User: What surface of the target, SH3 domain-binding glutamic acid-rich-like protein, does this 72-residue minibinder cover?

Target: MPIIPATWKAEIIKKKQQDVLGFLEANKIGFEEKDIAANEENRKWMRENVPENSRPATGYPLPPQIFNESQYRGDYDAFFEARENNAVYAFLGLTAPPGSKEAEAQAKQQA

Starting binder: QEEEESRREFEEFIDEIVEELVEELKEEFEVTEEDIKELREEMLEIFRYPNPIRENGGKNKVYLLLFGNFNQ

Computed backbone of the complex, before any changes:
């Protein structure tokens, strides 16, 4: 196995967060950030609202974690998979805009 | 007192994050005890200072639980 570079240890989380944020911003999807490092109440909220079967037995699920209101939608891997399947709006619990790649994919499935 | 309890809770949170990140990294990399120590120190240093407040009140349905310091 390759040796992990020191400069990449925390960078995995940063890149995943930036990928999600960049997608939401590029598509003008409204969102709210809840900082779990700086805000103890957000950490408590996460423990209360991430389903037990989506949490590791002994730890916190790694950010980013994505919710629609209090309904858990998934983590980065789920977001990435939804993006590859042109199903990100459905993953977020939103309606895809007309003319988007996702709306076109949904129209093909219904045809 | 209350700050001591809050600091202990924060350090426990960091330890839990490090544990999970190490498990994810082990799938692709050989992770040594020195790597784990360095990761913990890095995480504690990154979040040592208060973040700018960027949280918006309740207008949007999509919430992202994340590390705000990484959004510089």
């Amino acid at each position: 196995m390759p040796i992990i570079p020191a400069t990449w240890k925390a960078e995995i989380i940063k890149k995943k967060q930036q990928d999600v944020l960049g997608f939401l911003e590029a598509n003008k999807i409204g969102f709210e950030e809840k900082d779990i490092a700086a805000n103890e109440e957000n950490r408590k909220w996460m423990r209360e609202n991430v389903p037990e079967n989506s949490r590791p037995a002994t730890g916190y699920p790694l950010p980013p974690q994505i919710f629609n209101e209090s309904q858990y939608r998934g983590d980065y891997d789920a977001f990435f998979e939804a993006r590859e399947n042109n199903a990100v709006y459905a993953f977020l619990g939103l309606t895809a805009p007309p003319g988007s790649k996702e709306a076109e994919a949904q129209a093909k499935q219904q045809a | 007192q209350e700050e001591e309890e809050s600091r202990r809770e924060f350090e426990e949170f960091i330890d839990e994050i490090v544990e999970e990140l190490v498990e994810e990294l082990k799938e692709e990399f050989e992770v040594t005890e020195e790597d784990i120590k360095e990761l913990r120190e890095e995480m504690l240093e990154i979040f040592r200072y208060p973040n700018p407040i960027r949280e918006n009140g309740g207008k949007n349905k999509v919430y992202l639980l994340l590390f705000g310091n990484f959004n510089q």

Model: It covers the target's strands around E32 to D35 and Q65 to N68, with neighbouring helices and loops. Binder residues 62 to 66 form a strand that pairs with both segments, while the binder's first helix lies across target I36, Y60 and L62. All structures and binding outcomes here are computed predictions, not measurements.

User: The first round changes the binder's F to Q at position 29 and F to L at position 67. Would this variant outcompete the start?

Model: Yes, it is predicted to, and becomes the running best. Binder Q29 adds a hydrogen bond to the backbone of target I4. The smaller binder L67 leaves target I13 but keeps Q17, I36, A37 and P63. Either edit could be responsible.

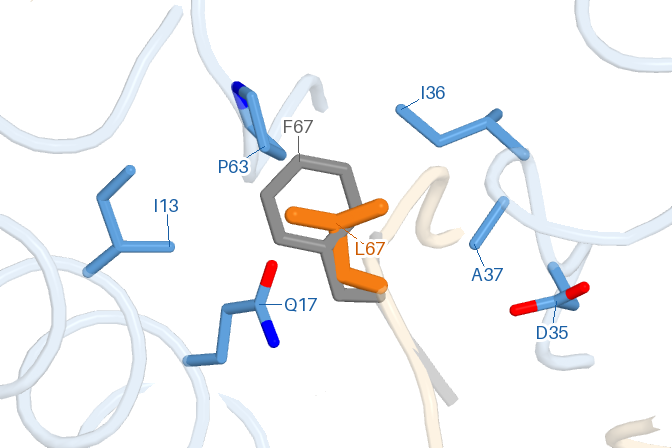
F to L at position 67, with the old side chain gray, the new orange, and target residues including Q17, I36 and P63 blue. Here and below, any dashes link polar atoms that lie close in one sampled model; a bond that most other predictions lack is treated as absent in the text.

User: Is binding worse with E to K at position 16 and L to F at position 39?

Model: Yes, it is predicted to be worse. Binder K16 meets target Y60, and F39 adds target T7 to A6 and A10. However, binder E24 loses its salt bridge to target K9, so the bulkier ring may disturb the fit along that helix.

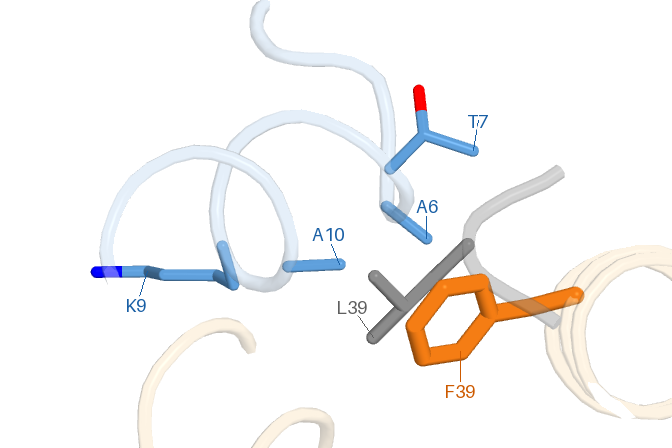
L to F at position 39, beside target A6, T7, K9 and A10.

User: Sort Q to E at position 29 with Y to L at position 49: stronger, weaker or unchanged?

Model: Weaker, by prediction. Binder position 29 loses its hydrogen bond to target I4, perhaps because glutamate lacks glutamine's amide donor. Binder L49 also gives up the tyrosine's contact with target A38.

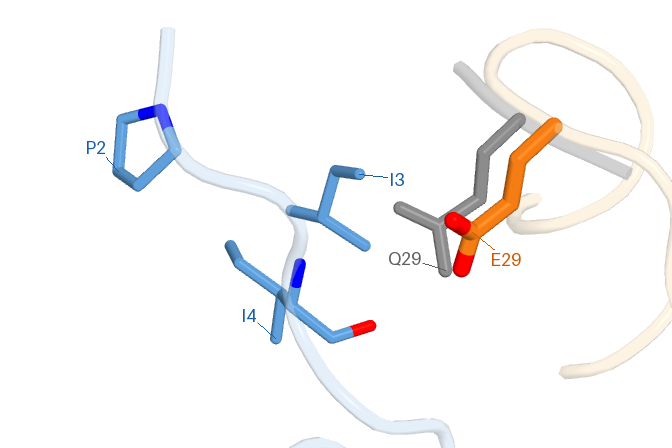
Q to E at position 29, near target P2, I3 and I4.

User: Does binding get better or worse with I to F at position 17, L to I at position 67 and N to T at position 71?

Model: Worse, the model predicts. Binder F17 trades target Y60 for I36 and P63, binder I67 keeps leucine's partners, and binder T71 makes no lasting contact. Elsewhere, binder N51 loses its hydrogen bond to target D35. No single cause stands out.

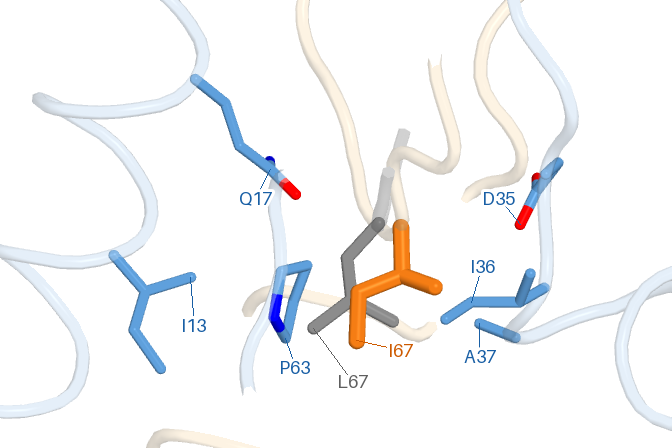
L to I at position 67, among target Q17, I36, A37 and P63.

User: Is E to V at position 20 with V to I at position 62 affinity-enhancing, reducing or neutral?

Model: Neutral, as computed, so neither edit is kept. Binder V20 stays against target P56 and L62 but loses a hydrogen bond to T58. Binder I62 reaches target N68 and L94 as well as F31 and L92, without net benefit.

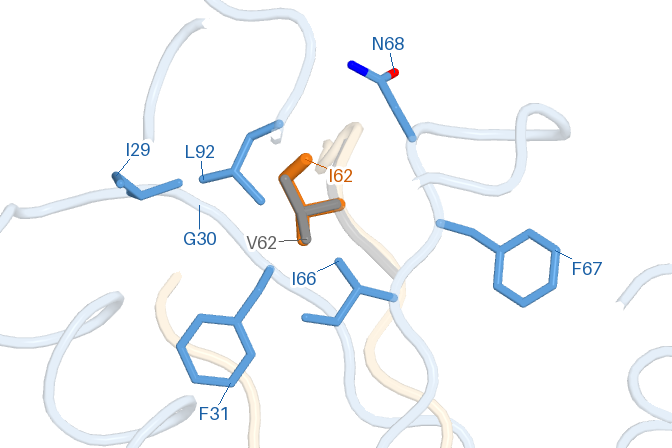
V to I at position 62, near target F31, N68 and L92.

User: Which way does affinity move with F to H at position 10, N to Y at position 60 and L to Y at position 65?

Model: Upward in the prediction, and all three edits join the running best. Binder H10 still touches target A37. Binder Y60 lies along target G30, F31 and E32, hydrogen-bonding to E32 through its own backbone. Binder Y65 keeps target I36, W45, M46 and F67 and reaches N42, possibly filling that largely hydrophobic pocket better.

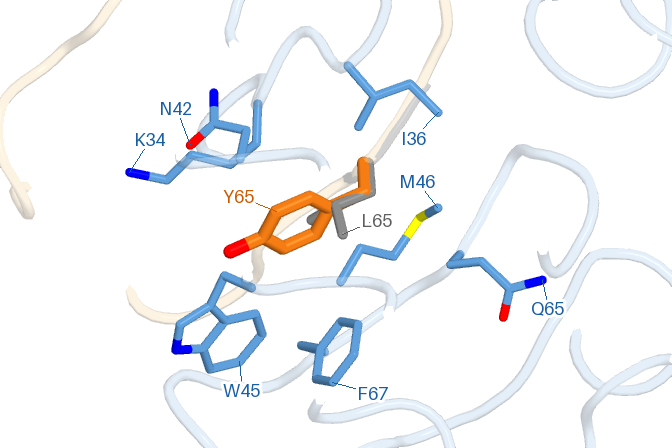
L to Y at position 65, among target I36, N42, W45, M46 and F67.

User: Would V to I at position 62 with L to Q at position 66 outcompete the running best?

Model: Plausibly not; they are predicted to be evenly matched, so the running best stays. Binder I62 again adds target N68. Binder Q66 exchanges target L21 for P64 while retaining backbone bonds to K34 and I36, which may explain why a polar residue is tolerated.

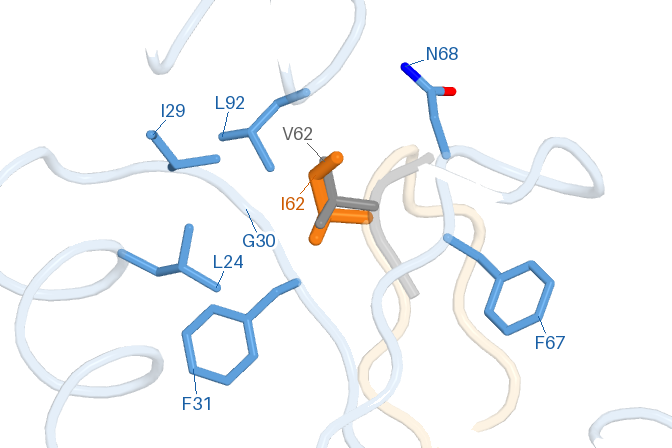
V to I at position 62, beside target F31, F67, N68 and L92.

User: Is binding worse with F to I at position 13, E to K at position 16 and L to V at position 64?

Model: No, it is modelled as equivalent, and nothing carries forward. Binder I13 keeps target R43 and Y60 but loses I36 and A37, while binder K16 touches target Y60. Binder V64 keeps target V20 and L21 but loses I66. Smaller hydrophobic residues seem adequate in this combination.

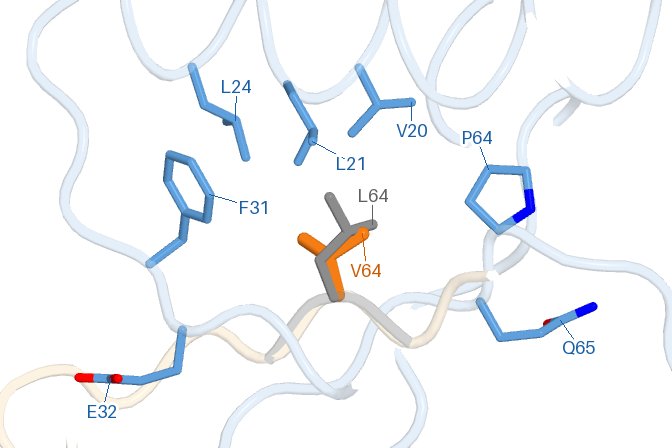
L to V at position 64, near target V20, L21, L24 and F31.

User: Stronger, weaker or unchanged: E to V at position 16, E to D at position 55 and Y to F at position 60?

Model: Much weaker, by prediction. Binder V16 has no stable partner. Binder D55 loses glutamate's hydrogen bond to target N42 and sits near target E32, where like charges may repel. Binder F60, lacking the hydroxyl, moves toward target L92 and L94, and binder K59 loses its bond to target E32.

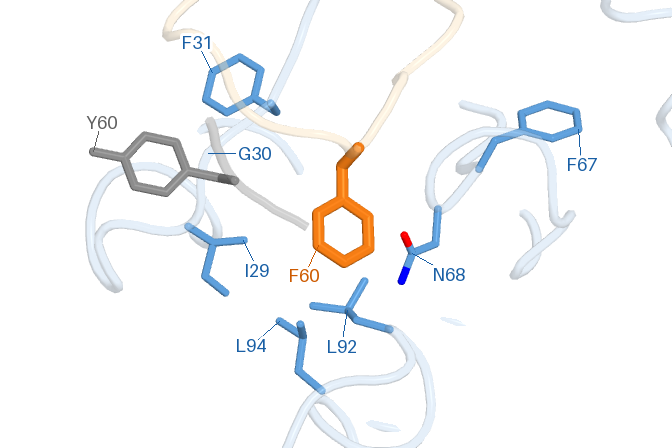
Y to F at position 60, with the old binder laid onto the new pose, near target F31, L92 and L94.

User: Does binding improve or worsen with E to Q at position 16 and L to Y at position 21?

Model: It is expected to worsen. Binder Q16 rests against target Y60, but binder Y21 keeps only target K9, where leucine also reached I13 and L62. The ring may be too bulky to sit between them.

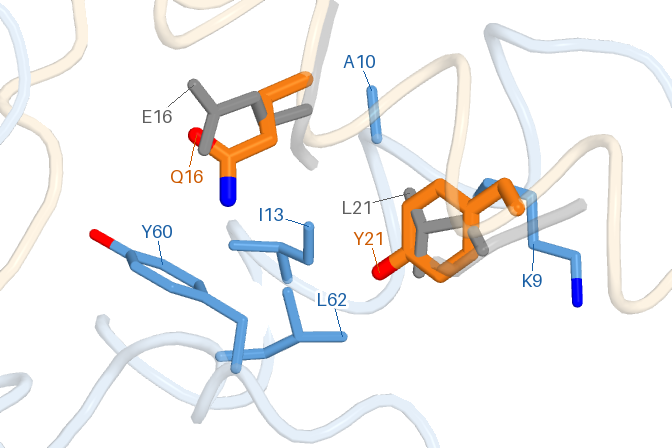
L to Y at position 21 and E to Q at position 16, with target K9, I13, Y60 and L62.

User: How would you categorise F to R at position 13, K to Y at position 59 and K to E at position 61?

Model: Strongly affinity-reducing in the prediction. No reliable bound arrangement emerges, so explanations rest on the old contacts. Binder R13 would put a positive charge where phenylalanine met target I36 and R43, and binder E61 an acid beside target E69. Either could be repelled.

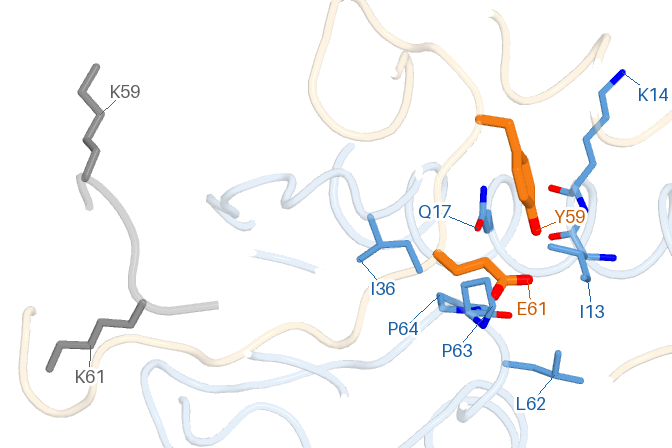
K to E at position 61 and K to Y at position 59, laid onto the earlier pose, with target I13, Q17, I36 and L62 drawn.

User: Where does affinity go with L to N at position 21, Q to N at position 29 and N to D at position 71?

Model: Sharply downward, as computed, and the binder cannot be placed with confidence. Binder L21 had touched target K9, I13 and L62, a patch that probably suits asparagine poorly. The hydrogen bonds from binder Q29 to target I4 and binder N71 to target Q18 may also suffer.

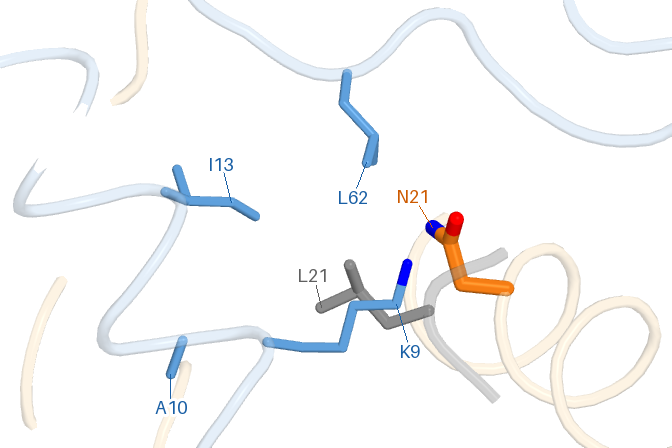
L to N at position 21, with target K9, A10, I13 and L62.

User: Would E to K at position 42, L to Q at position 66 and N to Y at position 69 outcompete the running best?

Model: Yes, the variant is predicted to win, and all three edits carry forward. Binder K42 turns a like-charge pairing with target E11 into a salt bridge. Binder Q66 hydrogen-bonds to target E33, and binder Y69 gains target K14 and Q18. Since Q66 appeared in a neutral round, the other two edits may matter more.

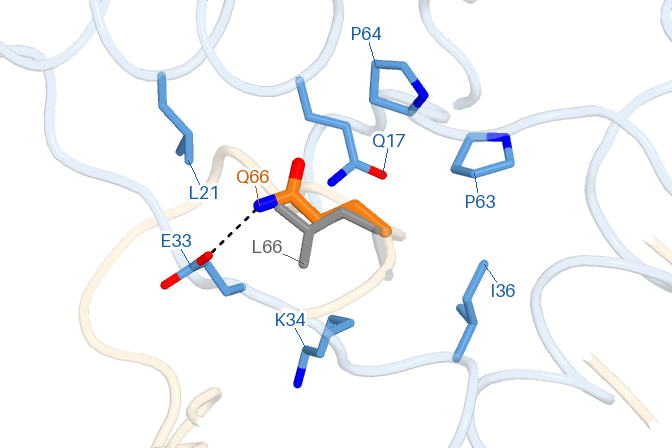
L to Q at position 66, among target Q17, E33, K34 and I36.

User: Is binding worse with E to L at position 16, L to E at position 39 and L to Q at position 64?

Model: Yes, far worse by prediction, with no trustworthy structure for the complex. Binder L39 had covered target A6 and A10, and binder L64 sat among target V20, L21, L24, F31 and I66. Burying charged or polar groups there is probably costly.

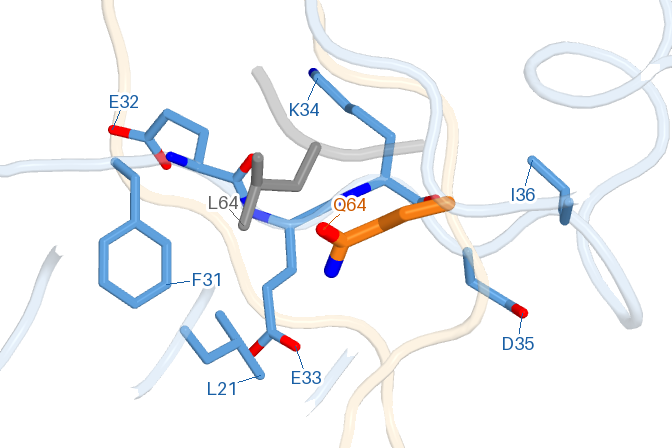
L to Q at position 64, laid onto the earlier pose, with target L21, F31, E32 and K34.

User: Which bin takes E to I at position 20 with N to S at position 56: stronger, weaker or unchanged?

Model: Stronger, as modelled, making this the running best. Binder I20 keeps target L62 and trades P56 for Y60, placing a hydrophobic side chain against two largely nonpolar ones. Binder S56 hydrogen-bonds to target E32, which asparagine only grazed. Both could contribute.

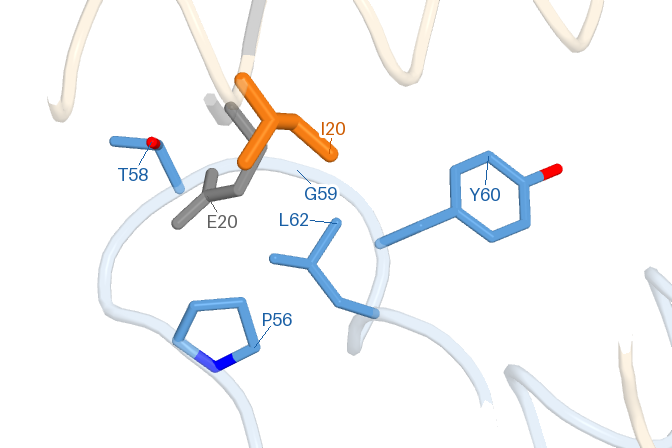
E to I at position 20, near target P56, Y60 and L62.

User: Is binding better or worse with Q to W at position 29 and I to Y at position 53?

Model: Worse, the prediction says. Binder W29 loses the hold on target I4, including the hydrogen bond. Binder Y53 only brushes target E33, whereas isoleucine rested on E33 and D35. Neither large ring appears to find a fit.

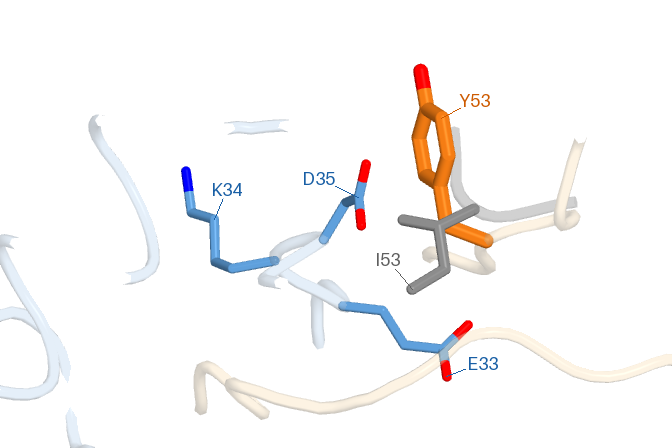
I to Y at position 53, beside target E33, K34 and D35.

User: Categorise E to V at position 16 with Y to L at position 60: enhancing, reducing or neutral?

Model: Strongly reducing for predicted affinity. Binder V16 leaves target Y60, and binder L60 turns toward target N68 and L92, much as phenylalanine did. The binder shifts, and its I20 and L21 lose target L62. Both rounds that replace this tyrosine also introduce binder V16, so the effects cannot be separated.

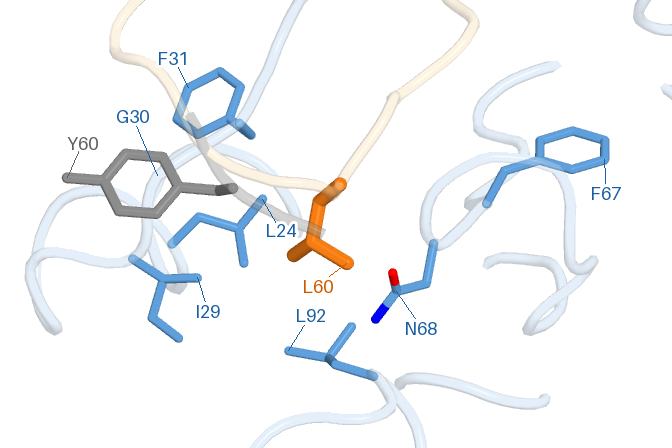
Y to L at position 60, with the old binder laid onto the new pose, near target F31, N68 and L92.

User: Which design is best overall?

Model: The one completed by I20 and S56, which also carries binder H10, Q29, K42, Y60, Y65, Q66, L67 and Y69. It is predicted to bind far better than the start, with a confidently modelled interface.

Final binder: QEEEESRREHEEFIDEIVEILVEELKEEQEVTEEDIKELREKMLEIFRYPNPIRESGGKYKVYLYQLGYFNQ

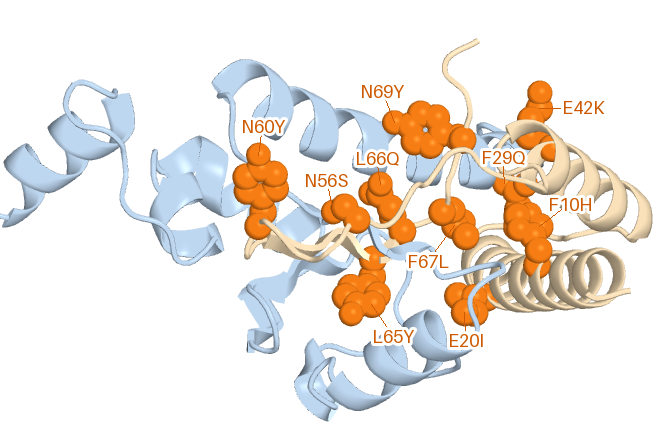
The final complex, with the target pale blue, the binder pale orange and side chains that differ from the start as orange spheres.

User: What does this target want from a binder?

Model: The predictions favor a binder strand at positions 62 to 66 paired with both target strands, with hydrophobic side chains at 62 and 64 and tyrosine at 65. They also favor nonpolar residues at binder 13, 20, 21 and 39, covering target I36, Y60, L62, I13 and A10.

Around that core, they favor binder Q29 for the backbone of target I4, K42 opposite target E11, S56 and Y60 beside target E32, and Y69 against target K14 and Q18. Because the edits come in groups, each preference is an inference.

They disfavor polar or charged replacements at binder 13, 21, 39 and 64, added aromatic bulk at 21, 29, 39 and 53, acids near target E32 or E69, and replacing binder Y60 alongside valine at 16.